The target is a VapC family toxin from Cyanophyceae, the toxic partner in a type II toxin-antitoxin system. The site is a largely helical surface with adjoining loops, and the binder is a 94-residue minibinder. All structures and effects on binding described here are computed, and none has been tested by experiment.

Target sequence: MTLRILDTDHISLILRGHAQVIRQLQSFNSQEWAVTIISIQEIFNGWIVSLNDPKYQDRQVELYTRLWHSNQFFQKAQVLNFDTSAQDRYDQTRLLYPDLKKPRLEKDVKIAAIAQANQAIVVTRNQRDFTLVPGLQLEDWSLPTSP

Starting binder: SRREEIARRLAAVVEGAKSPDEIVEAILEAQYEVRGGAYFPGELEEIIDEAYRAIEAEPDEEEKLRRAAEEAVVIADLLDLDVSEIRAAAERLQ

The predicted pose of the binder on its target:
Amino acid sequence: MTLRILDTDHISLILRGHAQVIRQLQSFNSQEWAVTIISIQEIFNGWIVSLNDPKYQDRQVELYTRLWHSNQFFQKAQVLNFDTSAQDRYDQTRLLYPDLKKPRLEKDVKIAAIAQANQAIVVTRNQRDFTLVPGLQLEDWSLPTSP
Amino acid sequence: SRREEIARRLAAVVEGAKSPDEIVEAILEAQYEVRGGAYFPGELEEIIDEAYRAIEAEPDEEEKLRRAAEEAVVIADLLDLDVSEIRAAAERLQ
């Protein structure tokens, strides 16, 4: 069984009702896919920043409801932690490939490290950044299927 | 201000870029600096994703470069950055 780890962008697509990504997810048993704690961090941070922004004071019901839905999704998902095995792989990757030390790539390299520790495929729209990590297997469920 | 600094750096990259990868990297850095690693759900994120895909869809490096410069203006505007210098640099590439 090959585990698929959803990157943050795919989780967002699922939460927004993207039909093609949802159909792909439904073709897997719940044990065949996971999310990481890194994506939970990114998604909750986004809603917390929005809820605290005076610009969006008149949208609190909408924003709390989106936070509430993401919490429900994560409660049903297998959530992989950033443990010592992931930390070691993360450190080794950045030592061997110094370009991956850029702060903007920190979370992507952490997700990659978790995927490597679990021999998993990363499901992402962000092929550009994830291909910088050698040996990582990638899929993109948002692309149209070919005949 | 920090947003003014980010905008000036992005404009400088657009002005001097010799490849689309330089502009795309600068856009991604600006996005990270403004968003602090937060993922902003909703239509904003989809518009940003479509911009990156549009750059990749161009048939050759010269067209990718021109498209990347155009998308730098669009994304900078979505990030609430002052786009005046970025737009001027992008127009010189057209």

At the outset, the binder's second helix lies against target residues K102, P103, R104 and R128. The loop that follows reaches the target helix running from E42 to S50, and the third helix approaches target R125. Each design is compared with the parent sequence, meaning the best binder so far.

Introduced together, F to H at position 40 and D to E at position 80 give a predicted affinity that is conserved. In the binder's loop, H40 trades the phenylalanine's packing against target G46 and V49 for a hydrogen bond to target S50. E80 keeps the salt bridge to target K55. Neither mutation is carried forward.

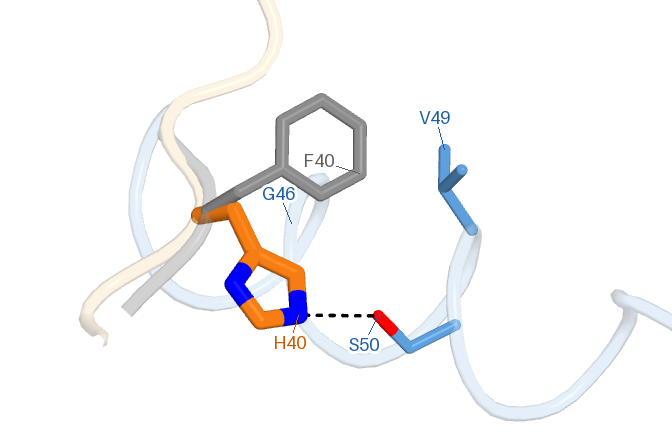
F to H at position 40 beside target G46, V49 and S50, with the old side chain gray, the new one orange and target residues blue. Only one of the repeated predictions is pictured each time, with dashes for its possible hydrogen bonds; the description keeps to bonds found in a majority of the models.

Against the parent sequence, G to I at position 42 is predicted to leave binding about the same. The loop glycine only grazes target R16, whereas isoleucine rests against target R16 and R66. However, binder F40 loses its packing, which may cancel the gain. The glycine stays.

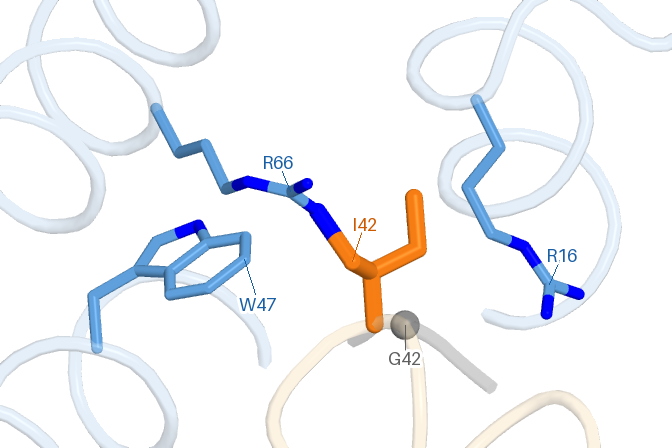
G to I at position 42, with target R16, W47 and R66.

Against the target, E to I at position 25 makes for a far worse binder in the prediction. From the second helix, E25 forms salt bridges with target K102, R104 and R128. Isoleucine cannot offset this cluster of positive charge, which probably explains why the design finds no reliable binding pose. It is discarded.

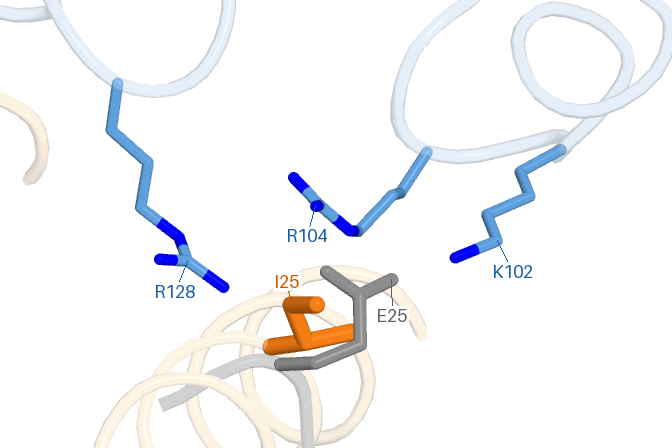
E to I at position 25, laid onto the parent's pose, with target K102, R104 and R128.

With D to E at position 80 alone, the modeled association seems to hold. Either acid reaches target K55 from this loop, so the extra methylene appears to matter little. This also suggests that H40 was roughly neutral in the earlier pair. The parent keeps D80.

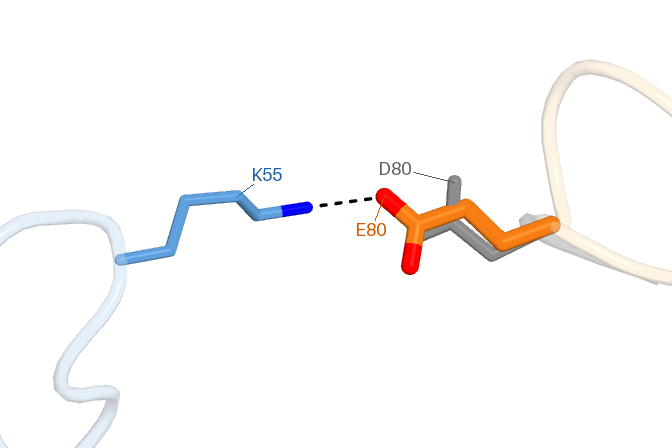
D to E at position 80, with target K55.

Combining D to G at position 21 with E to K at position 29 gives a predicted affinity that is severely compromised. In the parent's second helix, D21 pairs with target R128 and E29 with target R104. Removing one charge and reversing the other leaves no dependable pose, and glycine may also loosen the helix. The blame cannot be divided, and both mutations are dropped.

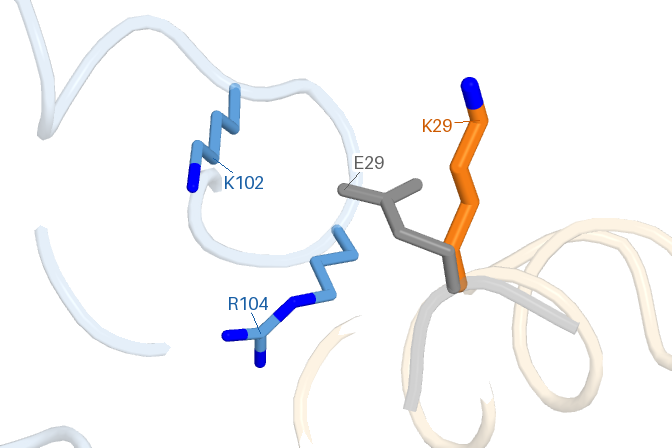
E to K at position 29, laid onto the parent's pose, with target K102 and R104.

Relative to the parent, E to K at position 25 is predicted to leave a much poorer binder. Lysine brings a positive charge to where glutamate bridged target K102, R104 and R128, and again no convincing pose emerges. Since a hydrophobic and a basic replacement both fare badly, the negative charge is probably what counts. E25 remains.

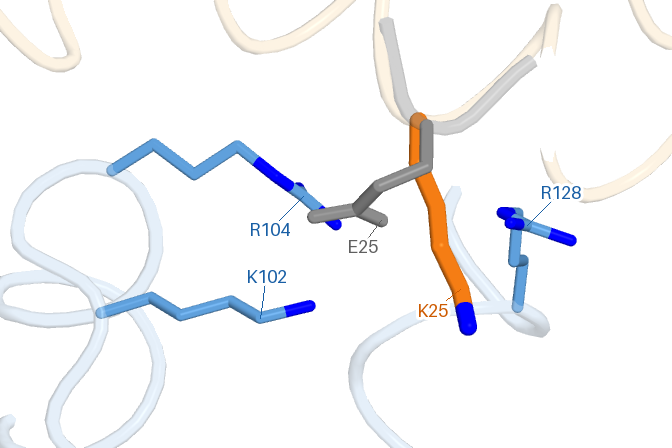
E to K at position 25, laid onto the parent's pose, with target K102, R104 and R128.

G to D at position 42, paired with R to K at position 53, makes for an essentially unchanged binder by computation. D42 only brushes target R16, as glycine did. In the third helix, K53 gives up the arginine's salt bridge to target D140 and hydrogen bond to target S142, while staying near the like charge of target R125. Those lost contacts appear dispensable, but the pair is not adopted.

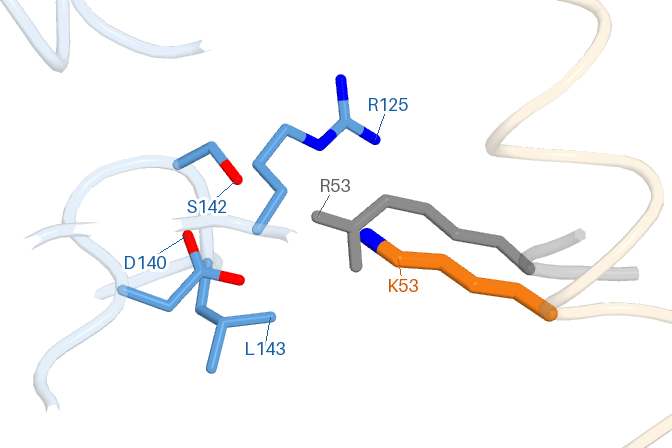
R to K at position 53, with target R125, D140, S142 and L143.

With P to L at position 41, the predicted association improves. The loop proline packs against target W47, and leucine covers both W47 and G46. Binder F40 loses its packing, but binder R35 now meets target V49, binder E43 pairs with target R59, and binder E45 hydrogen-bonds to target S12. A larger hydrophobic side chain and a freer backbone plausibly let this region settle more closely. This design becomes the parent.

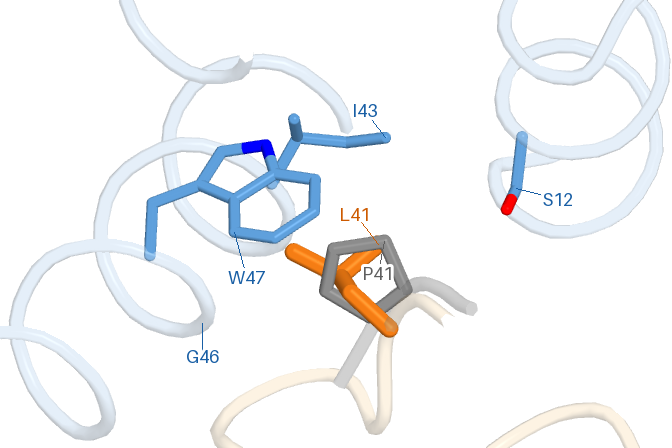
P to L at position 41, with target S12, I43, G46 and W47.

Introduced into the new parent, L to M at position 28 and A to D at position 38 give a computed affinity that is compromised. M28 lies against target R104 and R128, as leucine did. In the loop, D38 keeps the alanine's contact with target N45 but loses target V49. Binder R35 also leaves V49, and binder Y39 loses its backbone hydrogen bond to target E42. A charge may suit the valine's surroundings poorly, though methionine could contribute too. Neither is kept.

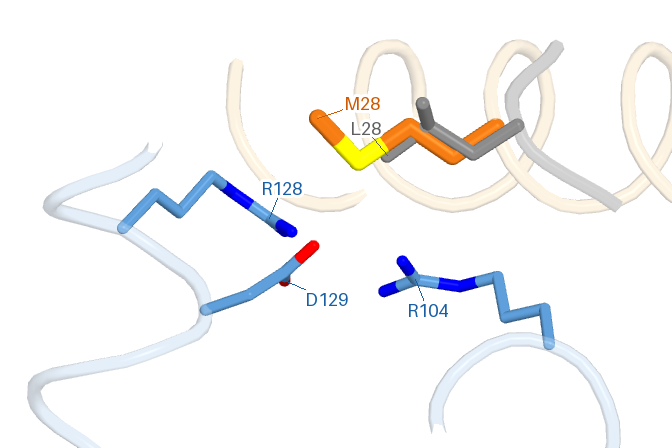
L to M at position 28, with target R104, R128 and D129.

Against the parent, L to M at position 28 with Y to R at position 32 is predicted to leave a far poorer binder. L28 and Y32 normally lie side by side on the second helix, covering target P103, R104 and R128, and the design has no trustworthy pose. Placing arginine beside target R104 is a likely liability, although it is not tested alone. The parent stands.

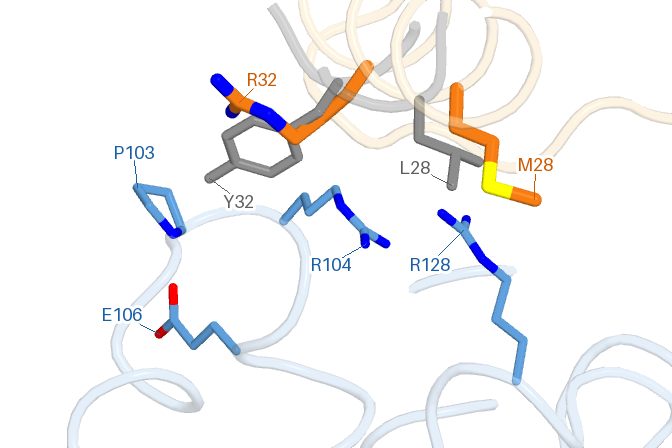
Y to R at position 32 and L to M at position 28, laid onto the parent's pose, with target P103, R104, E106 and R128.

Against the target, E to D at position 25 makes for a worse binder in the model. Aspartate still pairs with target R104 and R128 but no longer reaches K102, and binder L28 slips off R128. The loss is milder than with isoleucine or lysine, suggesting that charge matters most and that glutamate's length adds to it. E25 is retained.

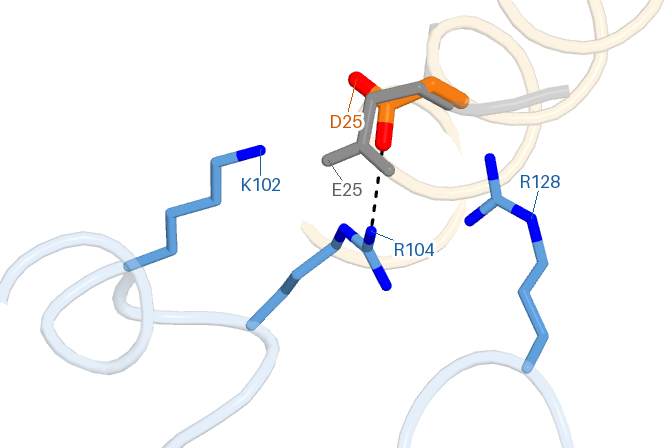
E to D at position 25, with target K102, R104 and R128.

With D to K at position 49, the predicted association deteriorates sharply. In the parent, this third-helix aspartate forms salt bridges with target R16 and R125. Lysine merely skims target D9, R125 and N126, while binder R35 and E43 lose their contacts with target V49 and R59. Repulsion from the arginines probably disturbs the wider interface, and the mutation is dropped.

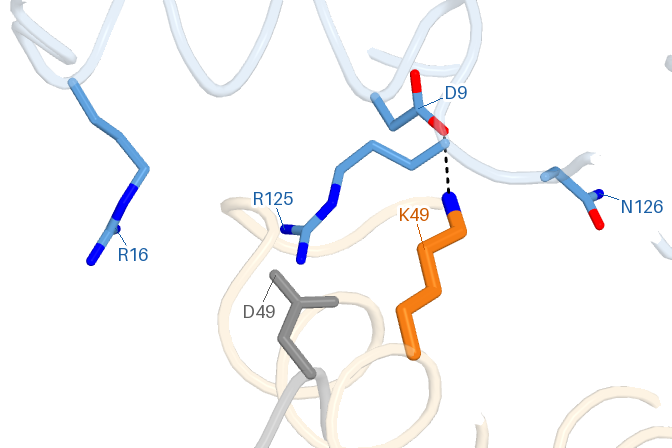
D to K at position 49, with target D9, R16, R125 and N126.

Together, I to L at position 27 and Y to L at position 39 give a predicted affinity that is improved. Position 27, in the second helix, has no lasting target contact with either residue. L39 keeps the tyrosine's packing against target T8 and E42, but loses target D9, S12 and the backbone hydrogen bond. Binder A38 also leaves target N45. The contacts do not explain the gain, and neither mutation can be credited alone. Both enter the parent.

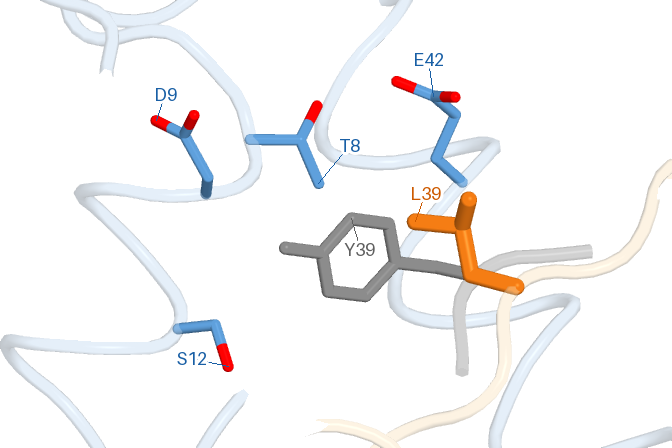
Y to L at position 39, with target T8, D9, S12 and E42.

Against this parent, E to L at position 29 with L to Q at position 44 is predicted to yield a better binder. L29 gives up the salt bridge to target R104 and hardly meets that residue. In the third helix, Q44 turns a glancing contact with target Y56 into a hydrogen bond. That bond may help, though its effect is not isolated, and an acid at position 29 appears unnecessary. Both mutations are carried forward.

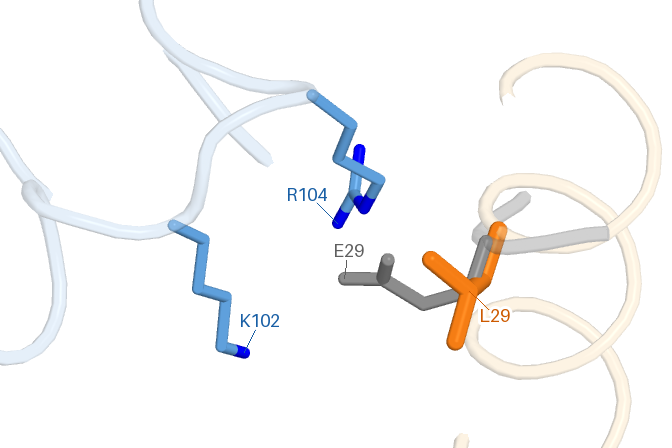
E to L at position 29, with target K102 and R104.

D to A at position 21, together with R to Y at position 35, makes for a much worse binder in the prediction. A21 loses the salt bridge to target R128, and binder E25 loses its bridge to that arginine too. Late in the second helix, Y35 still lies against target V49 but lacks the arginine's hydrogen bonds to target S50 and the G46 backbone. Binder L41 also leaves G46. Either mutation could be responsible, and neither is kept.

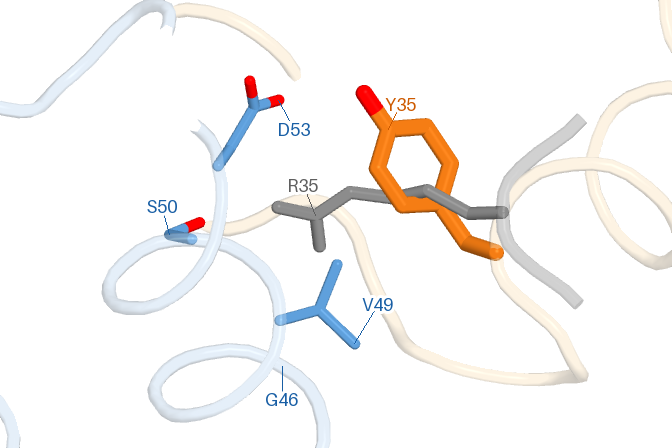
R to Y at position 35, with target G46, V49, S50 and D53.

With L to T at position 28, the modeled association seems to deteriorate. Leucine spans target R104 and R128, whereas the shorter threonine touches only R104. It adds a hydrogen bond there, and binder D21 gains a backbone hydrogen bond to R128, but these apparently do not compensate. Arginines offer sizable surfaces for packing as well as charge, and leucine seems to fit them well. L28 stays.

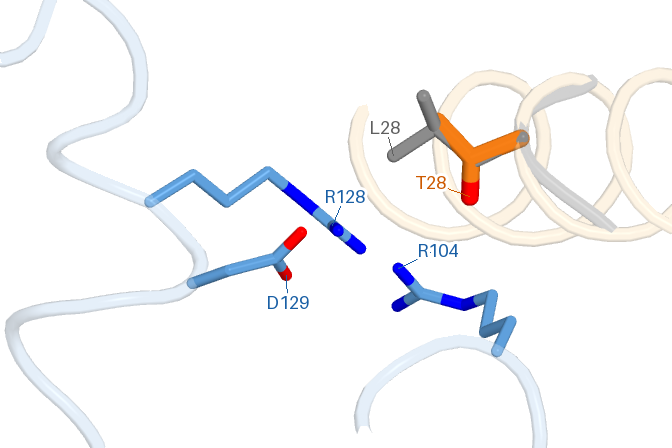
L to T at position 28, with target R104, R128 and D129.

Introduced into the binder, Y to M at position 32 gives a predicted affinity that is heavily compromised. Methionine still contacts target P103 and R104, yet binder L28 loses target R128, and binder R35 loses target V49 and the G46 backbone. Binder A38 regains target N45, to little avail. A flat, rigid ring may seat the helix in a way that neither methionine nor arginine can. The tyrosine is retained.

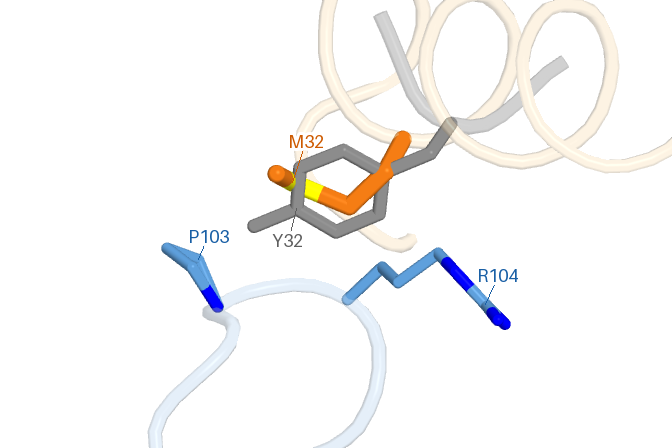
Y to M at position 32, with target P103 and R104.

Against the parent, L to N at position 41 with E to A at position 46 is predicted to leave a far poorer binder. L41 had covered target I43, G46 and W47, and E46 in the third helix had rested against target R16. With a polar residue at the hydrophobic patch and a shortened side chain by the arginine, no reliable pose is found. Their separate effects are unknown, and both are discarded.

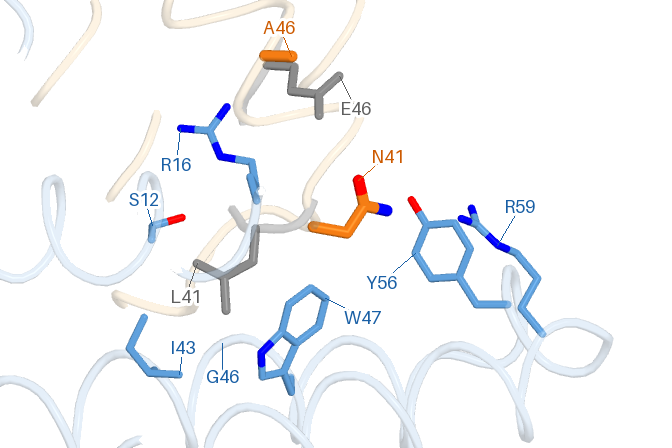
L to N at position 41 and E to A at position 46, laid onto the parent's pose, with target S12, R16, I43, G46, W47, Y56 and R59.

The best design overall carries I to L at position 27, E to L at 29, Y to L at 39, P to L at 41 and L to Q at 44. It is predicted to bind far better than the starting binder, and its interface is modeled with confidence.

Final binder: SRREEIARRLAAVVEGAKSPDEIVEALLLAQYEVRGGALFLGEQEEIIDEAYRAIEAEPDEEEKLRRAAEEAVVIADLLDLDVSEIRAAAERLQ

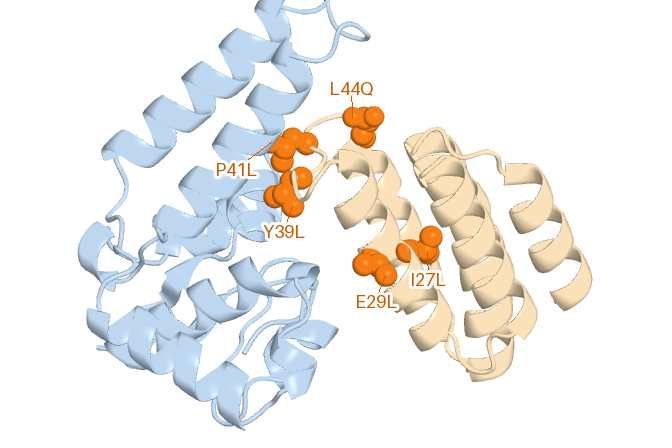
The final complex, with the target pale blue, the binder pale orange and the side chains that differ from the start as orange spheres.

For this target, the predictions favor acids facing its basic clusters. The clearest are glutamate at binder position 25, long enough to reach target K102 as well as R104 and R128, and aspartate at position 49, between target R16 and R125. They also favor close packing, with leucine at position 28 across the target's arginines, tyrosine at 32 against target P103 and R104, and leucine at 41 on the patch around target W47. Binder D21, R35, L39, Q44 and E46 belong to the favored interface, but were changed only in pairs, so their individual worth is less certain. Positions 40, 42, 53 and 80 tolerate the substitutions tried, and position 29 can do without its acid. The models argue against positive charge facing the basic clusters, shorter side chains at positions 25 and 28, and loss of the aromatic ring at position 32.